Target, a gluconate 2-dehydrogenase subunit 3 family protein from Alteromonadaceae: MNMSRRDALKTLMLGSGVALASSSLLSVANRVYAAVAKGEAMDLAFLKADQAKDIELMTHIILPKSAELPGAQDVAIVPFIDAVYAKLMSAEEQEKFLRGLSLVQKQFREEQGASFSQASEDARVSFISALYNLPESDKWETLKLIDLSQAPAGKEDIYHLYHFLFNLRALTLEGYFNSELVGESVTAYLPVPGPYDADMTIDENTRVWSIN

Starting antibody Fv: VH: QVQLTESGPGLVAPSQSLSITCTVSGFLLSYNGVHWVRQPPGKGLEWLVVIRGQGKKSYNSALKSRLSISKDNSKSQVFLKMNSLQTDDTAMYYCARGKDMSYWGQGTTLTVSS VL: DIELTQSPATLSVTPGDSVSLSCRASQSVDDQLHWYQQKSHESPRLLIKYASESMSGIPSRFSGSGSGTDFTLSINSVETEDFGMYFCQQSDDDLFTFGGGTKLEIK

Folding the sequences together gives this model.
Amino acid sequence: MNMSRRDALKTLMLGSGVALASSSLLSVANRVYAAVAKGEAMDLAFLKADQAKDIELMTHIILPKSAELPGAQDVAIVPFIDAVYAKLMSAEEQEKFLRGLSLVQKQFREEQGASFSQASEDARVSFISALYNLPESDKWETLKLIDLSQAPAGKEDIYHLYHFLFNLRALTLEGYFNSELVGESVTAYLPVPGPYDADMTIDENTRVWSIN
Amino acid sequence: QVQLTESGPGLVAPSQSLSITCTVSGFLLSYNGVHWVRQPPGKGLEWLVVIRGQGKKSYNSALKSRLSISKDNSKSQVFLKMNSLQTDDTAMYYCARGKDMSYWGQGTTLTVSS
Amino acid sequence: DIELTQSPATLSVTPGDSVSLSCRASQSVDDQLHWYQQKSHESPRLLIKYASESMSGIPSRFSGSGSGTDFTLSINSVETEDFGMYFCQQSDDDLFTFGGGTKLEIK
Repeated sequence: MNMSRRDALKTLMLGSGVALASSSLLSVANRVYAAVAKGEAMDLAFLKADQAKDIELMTHIILPKSAELPGAQDVAIVPFIDAVYAKLMSAEEQEKFLRGLSLVQKQFREEQGASFSQASEDARVSFISALYNLPESDKWETLKLIDLSQAPAGKEDIYHLYHFLFNLRALTLEGYFNSELVGESVTAYLPVPGPYDADMTIDENTRVWSIN
Repeated sequence: QVQLTESGPGLVAPSQSLSITCTVSGFLLSYNGVHWVRQPPGKGLEWLVVIRGQGKKSYNSALKSRLSISKDNSKSQVFLKMNSLQTDDTAMYYCARGKDMSYWGQGTTLTVSS
Repeated sequence: DIELTQSPATLSVTPGDSVSLSCRASQSVDDQLHWYQQKSHESPRLLIKYASESMSGIPSRFSGSGSGTDFTLSINSVETEDFGMYFCQQSDDDLFTFGGGTKLEIK
């Protein structure tokens, strides 16, 4: 199935009720991936370099490379996420994302005693996997919470934390499945995707968290 | 902001090896190539080598047997090694970012002398 | 390897003159040619990328043109701050080269 033909008719749902047209996301992906393939310098428009580094490491945990399938490290996911937020998201949505990132970084430092980028891979994987590994009832309540346009009083931290985690995973999967590499190698082995295919579990033995 | 900073030994004896480091900030090595370029005193620019974001390397063909390049993405460092130094390897050594080399370091001087 | 030949090697002018610096490639590099200025004791400064795209902050008196094998850097009404070395550089997919340079000096 060619993702580009079907993507023109769909939207990606993000936190706070934000909906992005699949055609807009594909346009951003195509431009970013072409520039990276040509070796063009990739200036960040939204993220600072240290923020982008931590997000890069998180995407490697969300979609790890295996012997059979490419991972997030094989695709320019971070430049894609940076461009989506810079071009398609409001200043308010930008602030929510960065606030959630800051909370992940803070909690990691408090628990592990080191910055996210300086810690061991095992520490990063355990921490991020634990955040995504919610009981099913908590997943539903979290989805309802982050769909609100603003954090409820008294729930600012959990709102921003999970708003960030939800959007990060959604955009990582979107960028991954919009890549030419994945379209050639992964789509040949997967069933025809439905409206929520960016959240689809690739392998139960991977550390990829599913929202289903 | 984008910055590149070279550091090296300054003075090296003939037949020894050069090791110099480019430390970068303001961008990710995973998505940006870094070049090494040298300039002998009073002479023009000579491109040496590039390591691209994905790790693909290309070398000046006349110098390929003496050059190696590597990087550590987590430390934001690019490493150049050059073997069998001779006095005509005396030059200013620069690192630069991107296919168009839009950002340059200030350079580090290497003198090859006994 | 692609060779770049810059001419003239030296260009002596009076401030206010308009000049053209030439860069010729041994084979087509399409638009993959860039122009740099280097003043004494400084790193090279990118002026023009991809033959004709001016970098932010570069005075409008600098412009680039050409494609394929023949490229020109034009400086309209040279100012005293413009004296120094000018290099072209090609960015073929795998290999990179610099021209020999043109020295722009006061007459």

The site comprises the target's Gly39–Leu44 loop, helical residues such as Ala52, Lys53 and Glu56, and the stretch from Gln73 to Pro79. HC and LC mark the antibody's heavy and light chains, each numbered sequentially; unmarked residues belong to the target. All structures and binding effects here are computed, not measured.

Problem: Trial 1 makes HC Gly98→Tyr/HC Lys99→Leu/LC Tyr50→Met in the starting design. The original residues graze Ala41, Lys38 and Gly39, and Glu40, respectively. What happens?

Solution: The set is predicted to be deleterious. No reliable pose emerges; a ring replacing glycine may crowd the target loop.

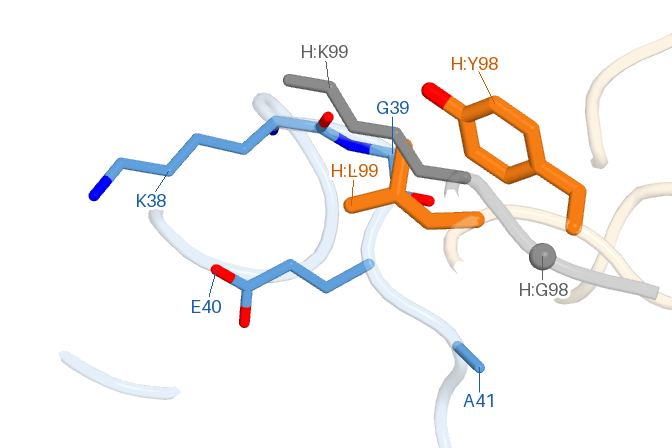
HC Lys99→Leu/HC Gly98→Tyr overlaid on the earlier pose near Lys38–Ala41, with old side chains gray, new ones orange and target residues blue. Throughout, dashed lines are the polar contacts of just the one model drawn; some don't hold up in repeat predictions, and the text doesn't count them.

Problem: Trial 2 tries HC Gly26→Tyr/HC Ser30→Asp. The glycine brushes Ala49, and the serine hydrogen-bonds to Glu56. How does it fare?

Solution: The prediction is deleterious, with the binding mode uncertain. Aspartate plausibly repels Glu56 where a hydroxyl could donate a hydrogen bond.

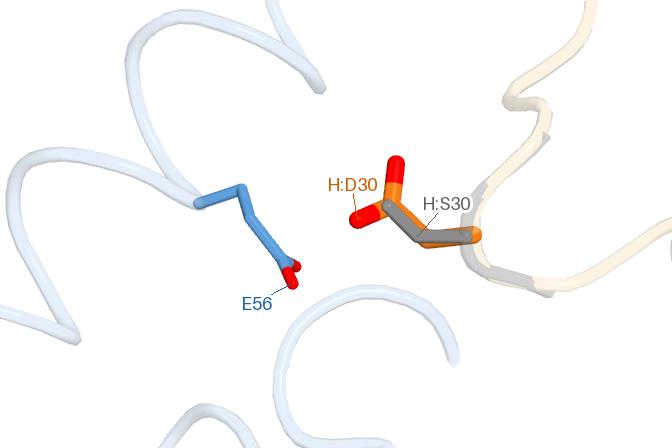
HC Ser30→Asp with Glu56.

Problem: In trial 3, HC Phe27→Tyr/HC Leu28→Arg replaces a light touch on Ala49 and packing against Ala52 and Lys53. What is the effect?

Solution: This pair is predicted to be deleterious and yields no dependable pose. Arginine may fit the helix face less well than leucine.

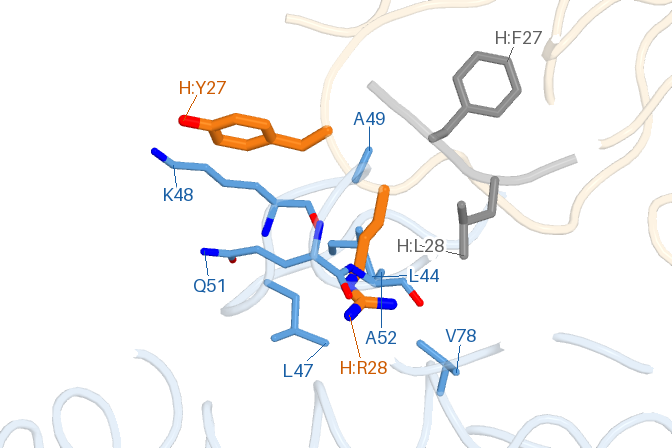
HC Leu28→Arg/HC Phe27→Tyr overlaid on the earlier pose near Leu44, Ala49 and Ala52.

Problem: Trial 4 tests HC Leu28→Phe/HC Ser30→Arg, at the residues contacting Ala52, Lys53 and Glu56. What follows?

Solution: A deleterious effect is predicted, and the placement is unresolved. Arginine could in principle pair with Glu56, but either larger side chain may lack room.

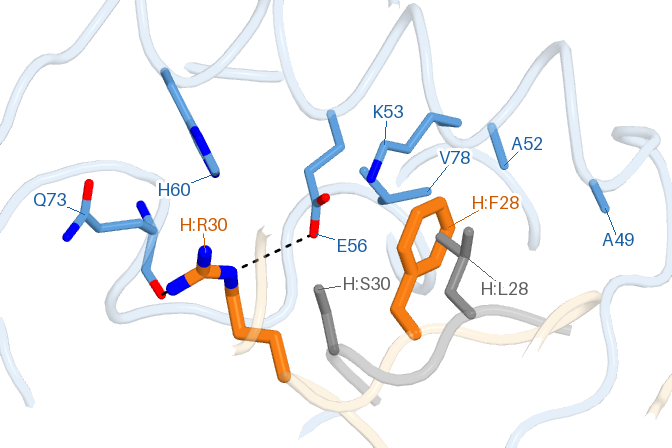
HC Leu28→Phe/HC Ser30→Arg near Ala52, Lys53 and Glu56.

Problem: Trial 5 introduces HC Asp100→Glu/LC Ser52→Thr. Neither original residue contacts the target steadily. What is the result?

Solution: The pair is predicted to be strongly beneficial and becomes the running best. HC Glu100 hydrogen-bonds to the Ala41 backbone, probably thanks to its longer reach, while LC Thr52 makes no lasting contact. HC Tyr31 gains packing on Val36 and Leu44 but loses Ala76 and its hydrogen bond to Glu56. Neither substitution is tested alone.

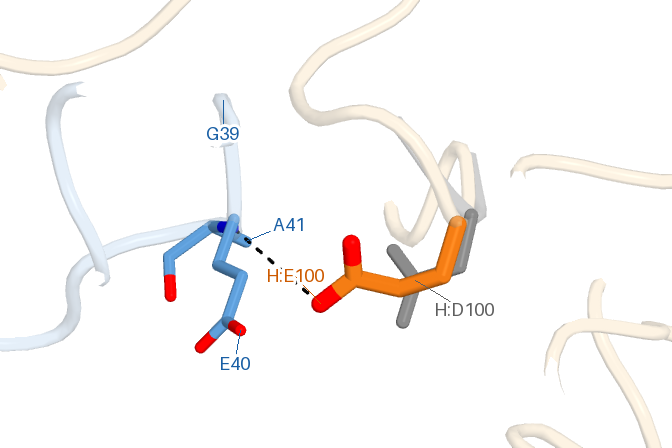
HC Asp100→Glu beside Gly39, Glu40 and Ala41.

Problem: Trial 6 applies HC Leu28→Lys/HC Ser30→His to the running best. The leucine rests on Ala52, Lys53 and Glu56, and the serine hydrogen-bonds to Glu56. How do the replacements do?

Solution: They are predicted to be strongly deleterious, with no trustworthy pose. Again, the helix may prefer compact hydrophobic packing beside a small hydroxyl.

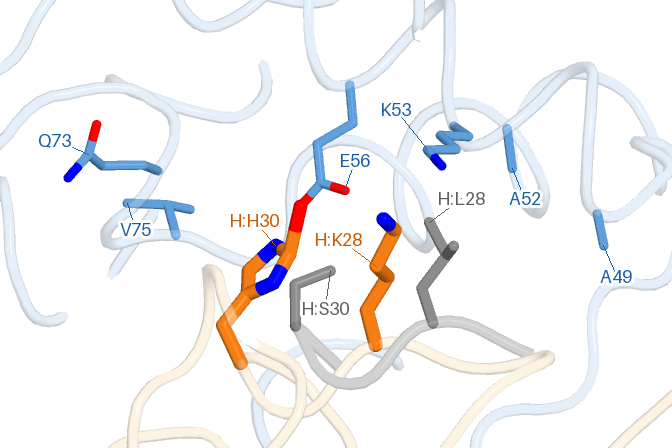
HC Leu28→Lys/HC Ser30→His near Ala52, Lys53 and Glu56.

Problem: Trial 7 makes HC Arg52→Ile/HC Arg97→Thr. The first arginine skims Ala37; the second forms a salt bridge with Asp43. What is expected?

Solution: The predicted effect is strongly deleterious, and the model cannot settle on a pose. Short, neutral threonine cannot replace the salt bridge, a likely cause.

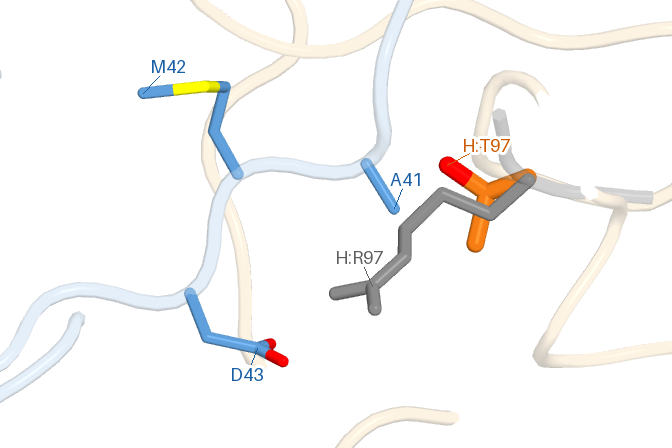
HC Arg97→Thr overlaid on the earlier pose beside Ala41, Met42 and Asp43.

Problem: Trial 8 combines HC Leu28→Glu/HC Tyr31→Arg/HC Gln54→Leu. The leucine lies against Ala52, Lys53 and Glu56, the tyrosine against Val36, Met42, Leu44, Val78 and Pro79, and the glutamine grazes Val36 and Asp74–Ala76. What happens?

Solution: The trio is predicted to be strongly deleterious, leaving the pose in doubt. Putting charges in place of two packing residues probably costs nonpolar contact.

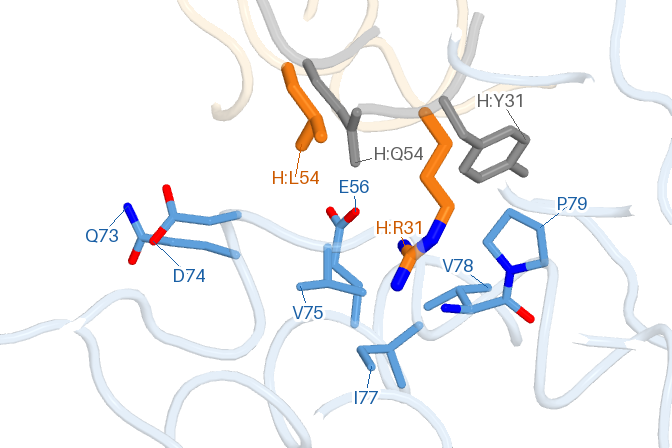
HC Tyr31→Arg/HC Gln54→Leu overlaid on the earlier pose near Asp74, Val75, Val78 and Pro79.

Problem: Trial 9 tries HC Lys56→Gln/HC Ser102→Asp. The lysine has no stable contact, and the serine only brushes Ala41. How does it compare?

Solution: Predicted to be beneficial, this becomes the running best. The new residues touch the target no more than the old, so their contacts do not explain the gain. Elsewhere, HC Arg97 hydrogen-bonds to the Met42 backbone, the HC Ser74 backbone bonds to Lys53, and HC Glu100 packs against Glu40, while HC Tyr31 loses Val36.

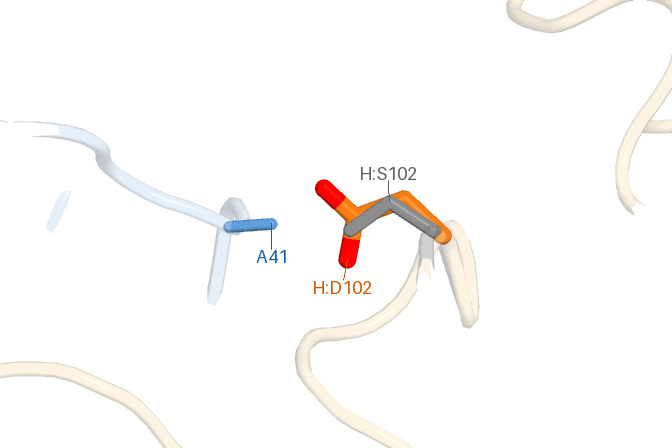
HC Ser102→Asp beside Ala41.

Problem: Trial 10 tests HC Gly98→Thr/HC Lys99→Ser. The glycine grazes Gly39 and Ala41; the lysine lies along Gly39 and Glu40, sharing a backbone-to-backbone hydrogen bond with Gly39. What is the effect?

Solution: A strongly deleterious one is predicted, without a credible pose. Threonine may disturb the close backbone approach, and serine lacks lysine's length and charge near Glu40.

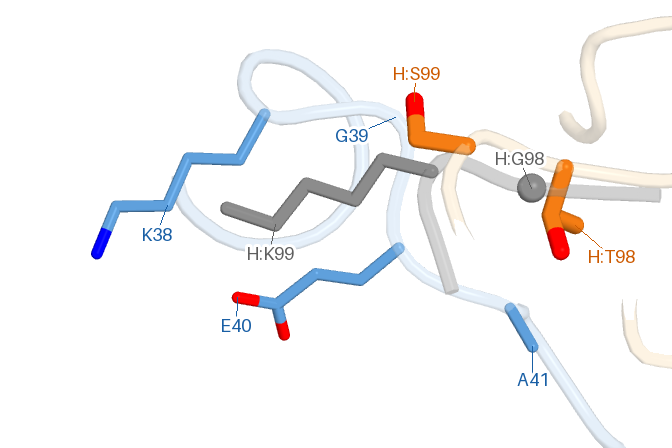
HC Lys99→Ser/HC Gly98→Thr beside Lys38–Ala41.

Problem: Trial 11 introduces HC Arg97→Gln/HC Asp102→Glu. The arginine packs on Ala41, bonds to the Met42 backbone and pairs with Asp43; the aspartate skims Ala41. What follows?

Solution: The pair is predicted to be strongly deleterious, and no clear pose remains. Glutamine can hydrogen-bond but presumably misses the charge pairing with Asp43.

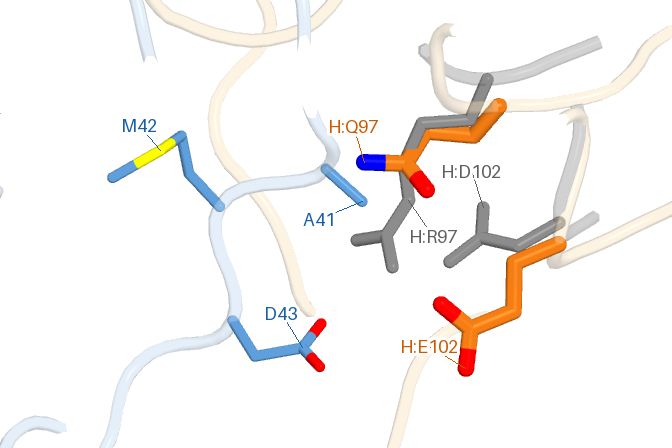
HC Arg97→Gln/HC Asp102→Glu near Ala41, Met42 and Asp43.

Problem: Trial 12 makes HC Asn32→Leu/HC Arg97→Gln/HC Gly98→Ser. The asparagine packs on Met42 and bonds to its backbone, the arginine holds Ala41–Asp43, and the glycine brushes Gly39 and Ala41. How does it fare?

Solution: The prediction is strongly deleterious, with the arrangement undetermined. The salt bridge cannot form, and leucine's side chain cannot hydrogen-bond, so the target loop likely loses its anchoring.

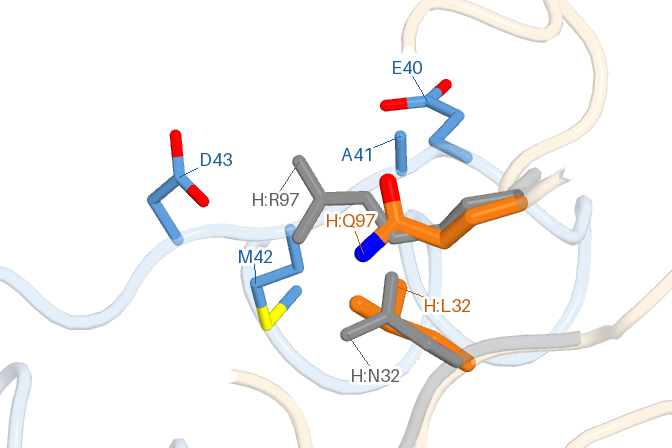
HC Asn32→Leu/HC Arg97→Gln overlaid on the earlier pose beside Glu40–Asp43.

Problem: In trial 13, HC Ser30→Ala/HC Glu100→Gln alters the serine bonded to Glu56 and the glutamate that packs on Glu40 and Ala41 and bonds to the latter's backbone. What is the result?

Solution: It is predicted to be strongly deleterious. HC Gln100 keeps the hydrogen bond but not the packing, and HC Ala30 merely grazes Glu56. HC Tyr31 loses Met42 and Leu44, and HC Asn32 stops packing on Met42. The missing hydroxyl, the missing charge or both may loosen the fit.

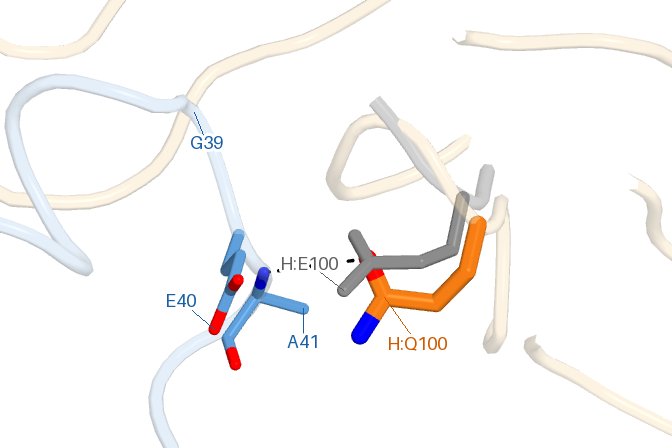
HC Glu100→Gln beside Gly39, Glu40 and Ala41.

Problem: Trial 14 combines HC Gly33→Ala/HC Gln54→Leu/LC Glu53→Gln. HC Gln54 lightly touches Val36 and Gln73–Ala76; the other two lack steady contacts. What happens?

Solution: The set is predicted to be beneficial and becomes the running best. HC Ala33 packs on Gly39 and HC Leu54 on Asp74 and Val75, while LC Gln53 makes no stable contact. Added nonpolar packing plausibly outweighs the lost HC Ser74 bond to Lys53. HC Leu54 also appears in trial 8, suggesting that its companions cause the loss there.

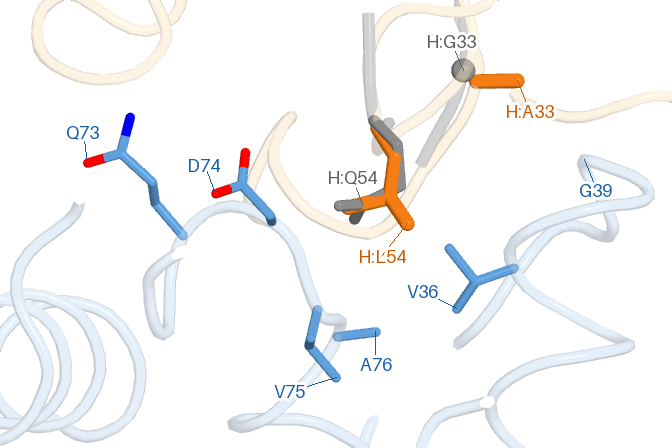
HC Gln54→Leu/HC Gly33→Ala near Gly39, Asp74 and Val75.

Problem: Trial 15 tries HC Tyr31→Trp/HC Glu100→Val/LC Tyr50→Leu. HC Tyr31 rests on Met42, Leu44 and Pro79, HC Glu100 engages Glu40 and Ala41, and LC Tyr50 brushes Glu40. How does it compare?

Solution: The trio is predicted to be strongly deleterious. Tryptophan adds Val36 and Val78, and HC Arg52 gains Gly39, but HC Val100 and LC Leu50 hold no steady contact. Packing also disappears between HC Leu28 and Ala52, HC Asn32 and Met42, and HC Leu54 and Asp74. Valine cannot supply glutamate's hydrogen bond, and the larger ring may displace its neighbours.

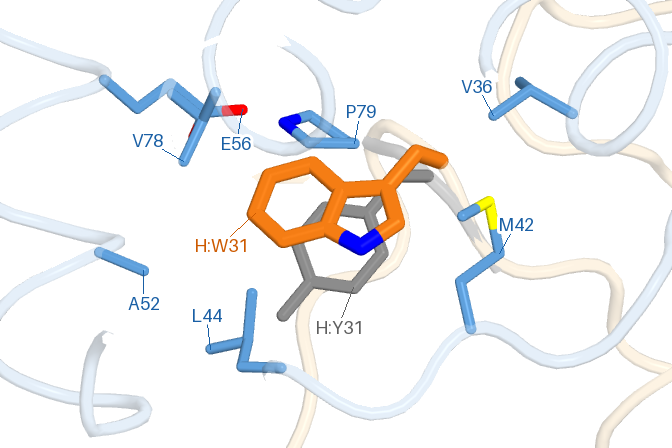
HC Tyr31→Trp near Val36, Met42, Leu44, Val78 and Pro79.

The overall best is the trial 14 design, which carries the substitutions of trials 5, 9 and 14. It has a confidently modelled interface and is predicted to be far better than the start.

Final sequence: VH: QVQLTESGPGLVAPSQSLSITCTVSGFLLSYNAVHWVRQPPGKGLEWLVVIRGLGQKSYNSALKSRLSISKDNSKSQVFLKMNSLQTDDTAMYYCARGKEMDYWGQGTTLTVSS VL: DIELTQSPATLSVTPGDSVSLSCRASQSVDDQLHWYQQKSHESPRLLIKYATQSMSGIPSRFSGSGSGTDFTLSINSVETEDFGMYFCQQSDDDLFTFGGGTKLEIK

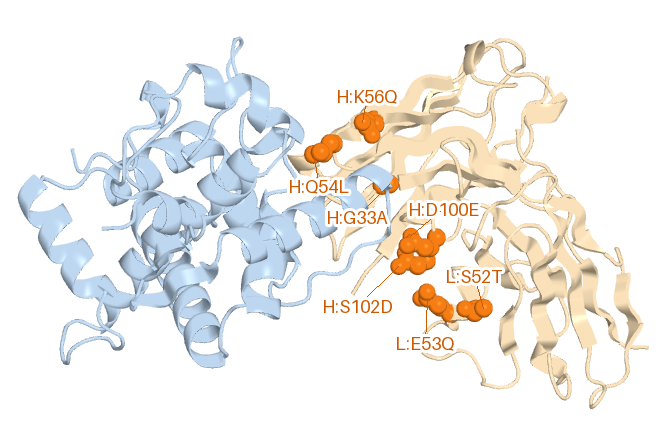
The final complex, with the target pale blue, the binder pale orange and side chains that differ from the start as orange spheres.

The predictions favor a heavy chain that grips the Gly39–Leu44 loop: HC Arg97 for the Asp43 salt bridge, HC Asn32 and HC Glu100 as polar partners for the Met42 and Ala41 backbone, and HC Lys99 along Gly39 and Glu40 beside a tiny HC Gly98. Against the helix, they favor aliphatic HC Leu28 and the small hydroxyl of HC Ser30, with the HC Asn73 backbone also bonding to Lys53. Aromatic HC Tyr31 covers Met42, Leu44 and Pro79, while nonpolar HC Ala33 and HC Leu54 add packing on Gly39 and on Asp74 and Val75.

The predictions disfavor removing the charge at HC 97, enlarging HC 98, putting charge or bulk at HC 28, 30 or 31, and giving up the HC Ser30 hydroxyl or the HC Glu100 carboxylate. Because every trial changes several residues, these preferences are inferred from combinations.